The binder covers a mostly helical surface of a phage integrase family protein from Geodermatophilus, running from an arginine- and histidine-rich patch to a stretch of exposed leucines. It is a 73-residue minibinder, with its long first helix lying along this surface and its second helix reaching the leucines.

Target: MEAAHLTPAQVADLLRAAEDTRYAPLFALLVHTGLRRGEALALRWADVDLTKRLLRVRGTLARVQGRLVVTEPKTARSKRSVPLSAPAERLLRDVRATQDDERQQAGSVWQETGFVFTTVTGEPSDPRNALRALKVAATRAGLPHAGLHTLRHSAASVLLTSGVPLKVVSEILGHSSIAITGDVYGHVAPDVSRGAMDVLGAAFGE

Starting binder: MEEDEDEEEEEEEFDEKFELQSKAAKKILKKFKDNKKKFDEFDKKMLEAFLNFGSISLEEFEEKLEEIAKSLQ

Computed backbone of the complex, before any changes:
């Protein structure tokens, strides 16, 4: 039997095992936002508003003809705004500060791509390297079956078990929703989505 | 399993299963549209049943939903 998700305690063990890697902030963001790995890796600073505490998902990072490029999401519902919990905001501020230091150290070899998650020279992070780092950390944490998709599944599990309405969970995760005539759940207010993100912050936060 | 293709397949399977299970749940919720109390109670119990949605078949999930719905009638 394979685990579909990790508990908050298991996520904490995994993140601790990964804390020395460059990818630890990516792993933390996945559990705090429910983003797909390619959506997180495609984030640019232009998509992040730390004053309003939200980010926009506009694409996914994919390899096309040997190059990493941002492609359009598979469905219209995958493009979405995601509120940031306080831990997610702090995480992104720390990523920016570290990136500013790395840009200064790299000097003229820095590539001004605008990505949130980069190499030490500013290029987008390779999803294969992120997966390798996760697998090493997972083995060290005694969680050998965990993958990057497992982090998103763990966010979904916390939202569901905390009583977040299914429509809200579906919107956060960017799943298409087949409208039942006469919308069963009604309109989802923006403050409901922010409350749901605070649930993730409480479960996985520091 | 280390290949990017396997990770993308796992994400796609998760998304597809979640969408199908969500659709099944919404159909049953519609049966309670005129009774706010049963609607809210079904919604709460249904969310508990989603815990292992990736680990059980759609048929197993639908059986759990019908059991919950019967308990509220």

All structures and binding outcomes here are computational estimates, and none has been measured. Mutations always refer to the binder, and each candidate is built on and compared with the baseline, the best design so far.

## Candidate 1

For D4E, F18Y and S22M, the predicted binding call is unchanged from the starting design, which remains the baseline. The binder shifts on the surface. Its residue 4 trades target Arg37 and Arg128 for Arg152 and His175, while Tyr18 leaves the pocket around target Leu166 and Leu173 to hydrogen-bond with Thr139. Met22 finds no lasting partner.

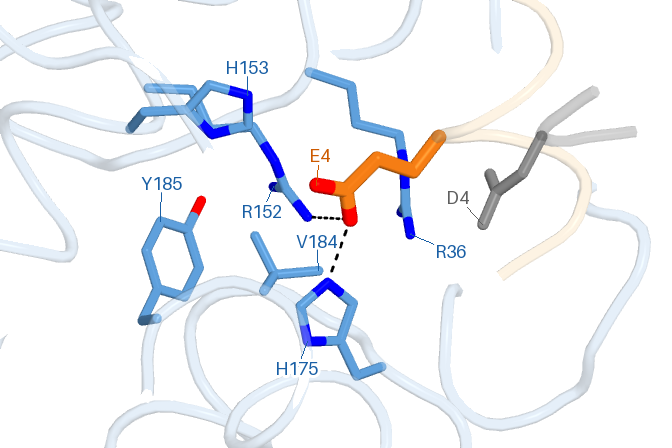
D4E near target Arg152 and His175, with the old binder overlaid on the new pose; the old side chain is gray, the new one orange and target residues blue. Throughout, dashed lines are the polar contacts of just the one model drawn; the text goes by what most predictions agree on, which may be fewer bonds.

## Candidate 2

Following K30Y, predicted affinity increases. Lys30, on the first helix, only grazes target Val184, whereas tyrosine rests against it. A broad ring probably covers this nonpolar side chain better than a flexible lysine does. The mutation joins the baseline.

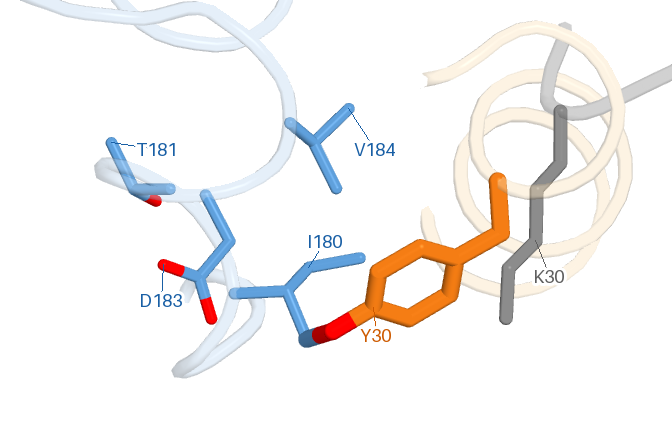
K30Y beside target Ile180 and Val184.

## Candidate 3

With E3Q, E8L, F14S and L51I, predicted binding is much weaker, and the baseline stays. No reliable pose emerges, so we can only consider what is removed. Binder Phe14 lies against target Arg152, His153 and Leu173, a space serine could hardly fill, and Glu8 pairs with target Arg37. Either loss could matter, but neither is tested alone.

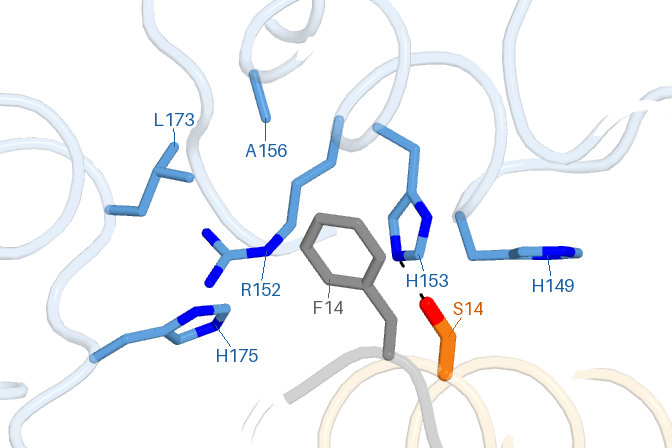
F14S with target Arg152, His153 and Leu173.

## Candidate 4

D4F, E7D and E10K yield a binder predicted to grip more firmly, and all three are kept. Phe4 gives up a salt bridge to target Arg37 but spreads across Arg37, Pro127, Arg128 and Leu131. The shorter Asp7 picks up that salt bridge while retaining hydrogen bonds to the backbone of target Leu148 and His149. Lys10 leans on target His149 as glutamate did. Adding nonpolar coverage while keeping the arginine paired may explain the gain.

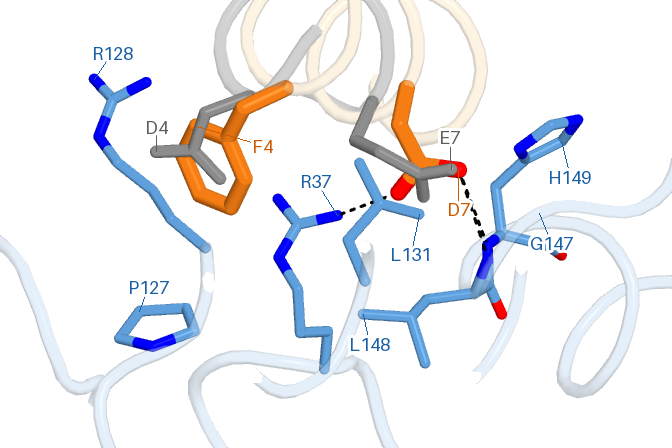
D4F and E7D among target Arg37, Pro127, Leu131 and His149.

## Candidate 5

For K44L, the predicted call is greatly weakened binding, so it is discarded. Lys44, on the second helix, has no persistent contact with the target, yet the leucine variant has no trustworthy pose. The contacts do not explain this.

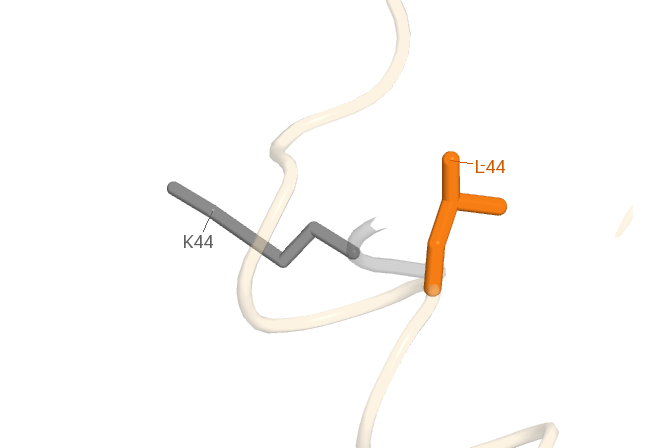
K44L, with no target residue close enough to draw.

## Candidate 6

Following Q21Y and A25H, modelled affinity increases, and both enter the baseline. The original first-helix residues contribute little contact, whereas both new rings reach target Leu166, and His25 also hydrogen-bonds to target Tyr185. Covering the exposed leucine plausibly outweighs the contacts that binder Tyr30 and Phe39 lose with target Val184.

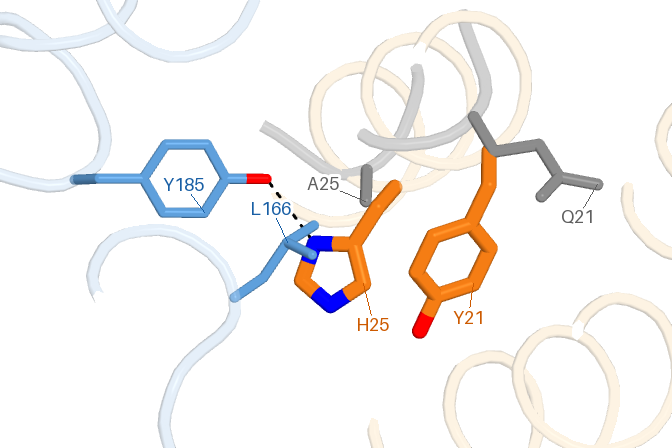
Q21Y and A25H beside target Leu166 and Tyr185.

## Candidate 7

The variant carrying E9L, S22K, L29E and L72A is predicted to bind more strongly and becomes the baseline. Ser22 sits against target Ile178; lysine instead lays its carbon chain on Leu166 and hydrogen-bonds to Ser170 and the His175 backbone. Glu29 abandons leucine's packing on target Val184 and Tyr185, while binder positions 9 and 72 stay off the interface. Lys22 is the likeliest contributor, though it is not isolated.

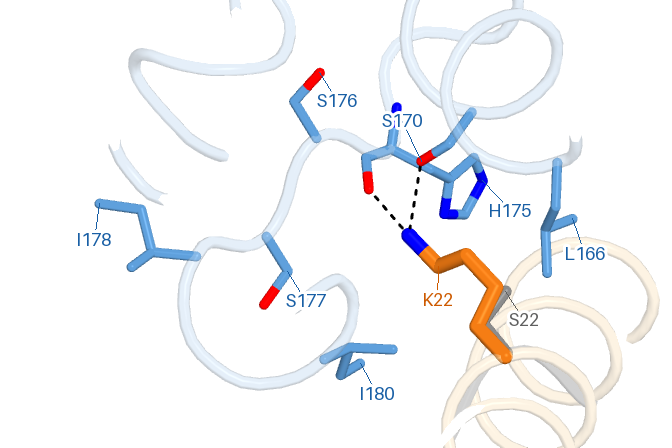
S22K near target Leu166, Ser170 and His175.

## Candidate 8

F32L and E41K yield a binder expected to hold just as firmly, and the baseline stands. Neither position engages the target before or after, which fits the lack of effect.

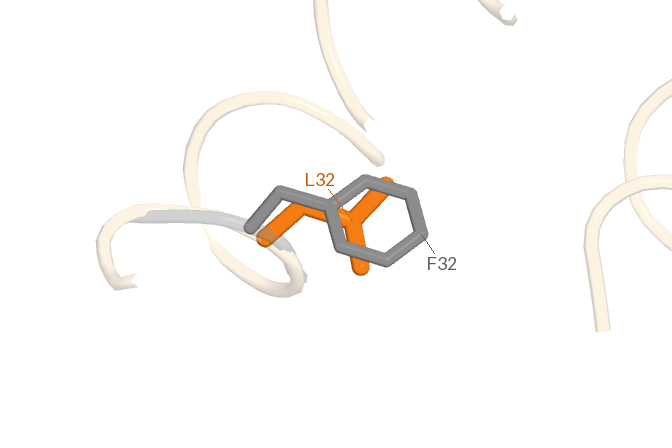
F32L, with no target residue in drawing range.

## Candidate 9

For E2I, F18R, K22H and I56L, the predicted call is weakened binding, and they are dropped. Phe18 fills a pocket of target Leu166, Val169, Ser170, Leu173 and His175. Arginine makes hydrogen bonds there but brings positive charge close to target Arg36 and Arg152, a likely penalty. Ile2 also forfeits a salt bridge to target Arg128, and His22 loses the bond to the target's His175 backbone. Leu56 has no lasting contact.

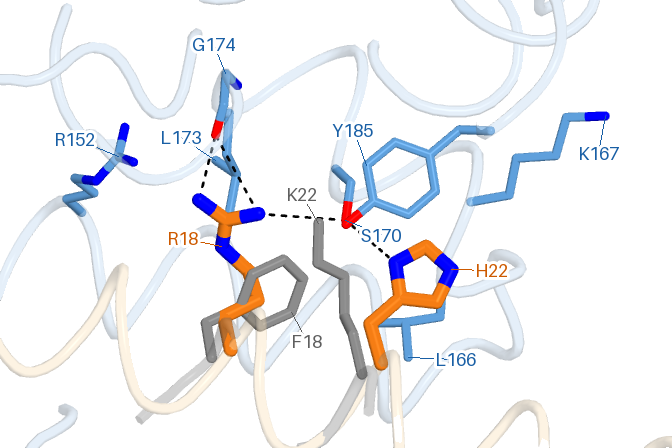
F18R and K22H around target Arg152, Leu166, Ser170 and Leu173.

## Candidate 10

Following E2S, E3P, E8D and Y21V, computed affinity decreases, so the baseline is retained. Val21 only brushes target Leu166, which tyrosine covers, and binder positions 2 and 5 both lose salt bridges to target Arg128. Asp8 still pairs with target Arg37. Proline may also disturb the start of the first helix, leaving several possible causes.

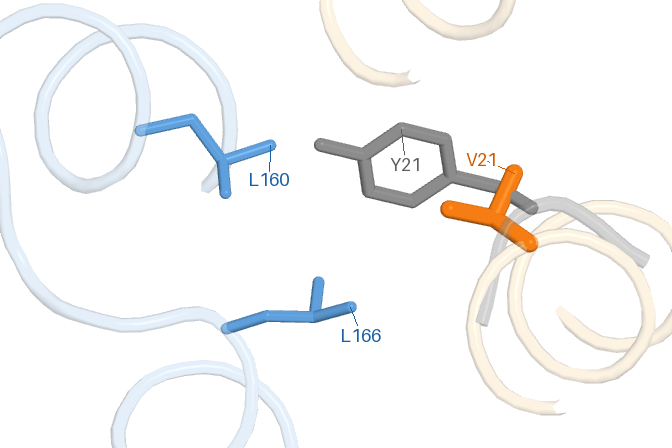
Y21V near target Leu160 and Leu166.

## Candidate 11

With F4I, K22N, K26L and N52A, predicted binding is on par with the baseline, which stays. Ile4 covers the same target patch as phenylalanine, suggesting that a ring is optional. Asn22 keeps the contact with target Leu166 and the hydrogen bond to Ser170, though not the bond to the His175 backbone. Binder positions 26 and 52 are peripheral.

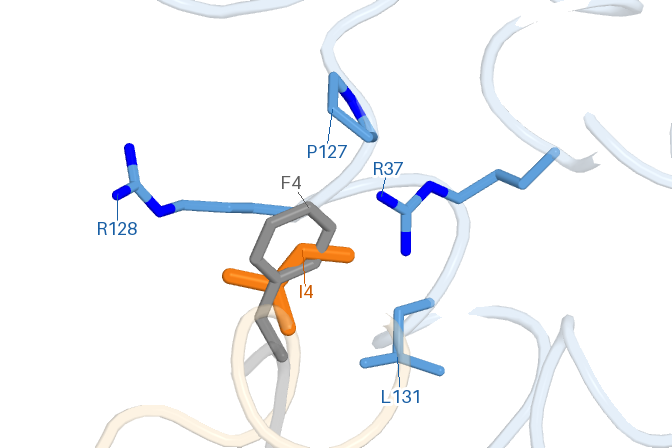
F4I against target Arg37, Pro127, Arg128 and Leu131.

## Candidate 12

D15Y yields a binder predicted to grip less firmly and is set aside. Asp15, midway along the first helix, forms salt bridges with target Arg36 and Arg152 and a hydrogen bond with His175. Tyrosine merely rests on that histidine. Binder Glu11 takes over pairing with the arginines, apparently without making up the loss. As a lone mutation, this is good evidence that the site favors a carboxylate at position 15.

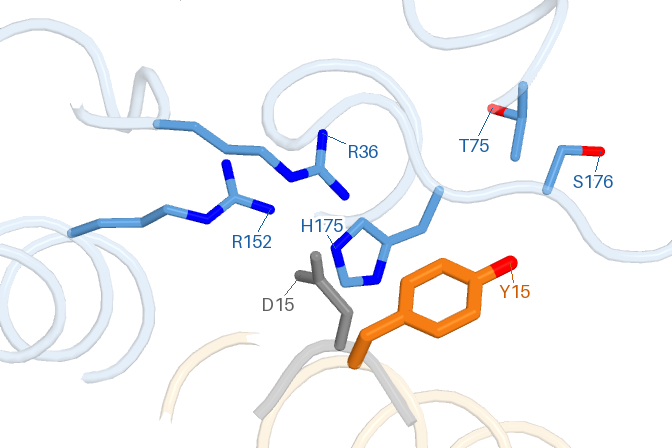
D15Y facing target Arg36, Arg152 and His175.

## Candidate 13

For L47M and F53K, the predicted call is unchanged, and so is the baseline. Methionine, similarly nonpolar, takes over leucine's packing on target Leu160 from the second helix. Lys53, in a loop, loses phenylalanine's contact with target Met1 at little apparent cost.

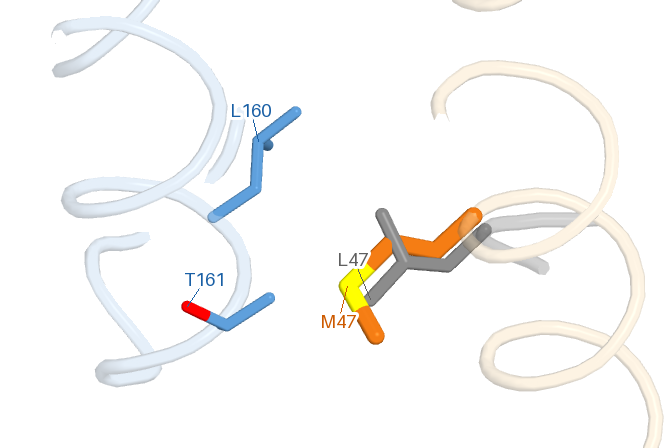
L47M beside target Leu160 and Thr161.

## Candidate 14

Following E11D and E19I, predicted affinity is maintained, and neither is adopted. Glu11 contacts target Arg36 and the Arg37 backbone; aspartate turns instead to His149, Arg152 and His153, gaining a salt bridge and a hydrogen bond. Ile19 loses glutamate's hydrogen bond to target His175. These changes may offset one another.

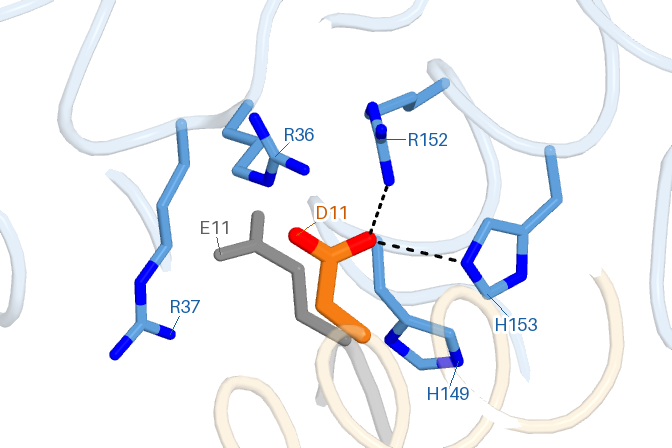
E11D among target Arg36, Arg37, Arg152 and His153.

## Candidate 15

The variant with E5W, D15T, K22S and L51S is predicted to bind more weakly and is not kept. Thr15 loses the salt bridges to target Arg36 and Arg152, echoing D15Y. Trp5 cannot pair with target Arg128, Ser22 is too short to keep lysine's hydrogen bonds, and Ser51 no longer packs on target Ser157. Any of these could contribute.

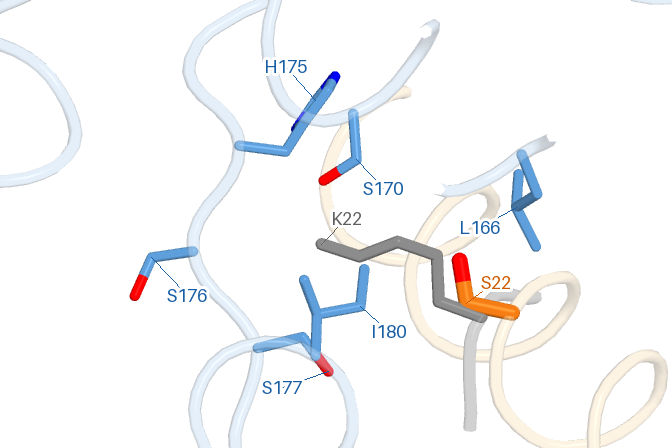
K22S near target Leu166, Ser170 and His175.

## Candidate 16

S55T yields a binder with an equally firm predicted grip, leaving the baseline in place. This loop serine only skims target Met1 and Glu2, so little is lost when threonine makes no lasting contact.

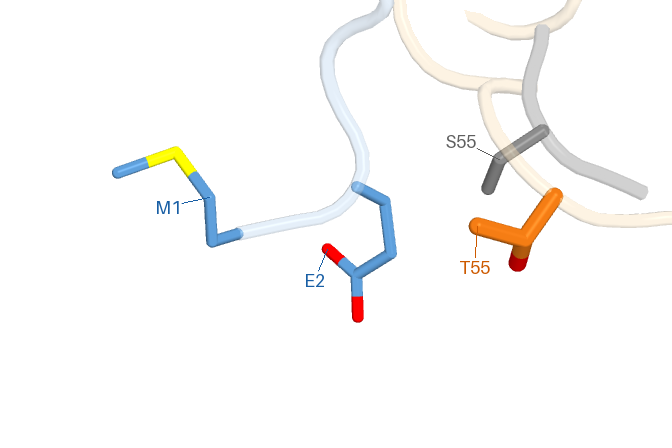
S55T near target Met1 and Glu2.

## Candidate 17

For E3D and F4W, the predicted call is unchanged, and the baseline holds. Trp4 covers the same target residues as phenylalanine and adds a backbone hydrogen bond to Arg37, with no evident benefit from the larger ring. Binder position 3 remains at the fringe, near target Leu131.

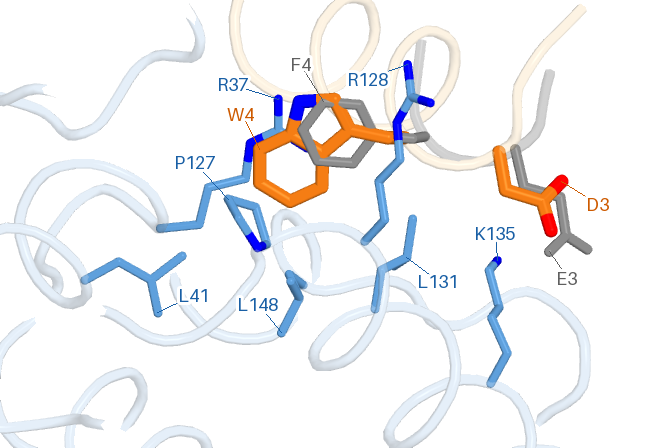
E3D and F4W around target Arg37, Arg128, Leu131 and Lys135.

## Candidate 18

Following F4N, F18L and S55N, modelled affinity is maintained, and the baseline stays. Asn4 exchanges much of phenylalanine's packing for a hydrogen bond to target Arg37. Leu18 keeps only target His175 from the pocket, and Asn55 bonds to the backbone of target Glu2. The new polar contacts may compensate, but neither phenylalanine appears indispensable.

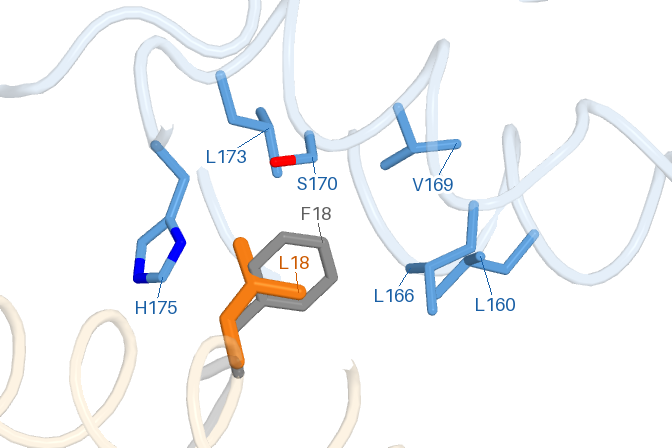
F18L by target Leu166, Leu173 and His175.

## What this target wants

The best design is candidate 7, predicted to bind far better than the start. It carries D4F, E7D, E9L, E10K, Q21Y, S22K, A25H, L29E, K30Y and L72A.

Final binder: MEEFEDDELKEEEFDEKFELYKKAHKKIEYKFKDNKKKFDEFDKKMLEAFLNFGSISLEEFEEKLEEIAKSAQ

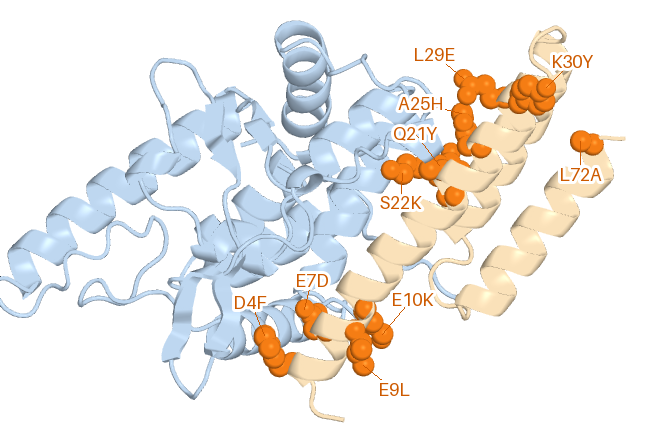
The final complex, with the target pale blue, the binder pale orange and side chains changed from the start as orange spheres.

The predictions favor a first helix that meets the target's arginines with acids. The clearest case is binder Asp15, between target Arg36 and Arg152. Binder Asp7 and Glu8 pair with target Arg37, Asp7 also anchors to the backbone at target Leu148 and His149, and binder Glu2 and Glu5 meet target Arg128.

Between and beyond these charges, the models favor packing. Binder Phe14 lies against target Arg152, His153 and Leu173, and Phe18 fills the neighboring pocket, although leucine is tolerated there alongside other mutations. Target Leu166 is well served by rings at binder positions 21 and 25, plus a residue at 22 that can also hydrogen-bond to target Ser170, such as lysine or asparagine. On the second helix, nonpolar residues at 47 and 50 cover target Leu160. Binder position 4 is permissive, with phenylalanine, isoleucine, tryptophan and asparagine all appearing in comparable designs.

The predictions argue against removing the charge at binder position 15 and, for unexplained reasons, against K44L. Less certainly, since these come in combinations, they disfavor arginine at 18, small side chains at 14, 21 or 22, and stripping away the acids that face target Arg128.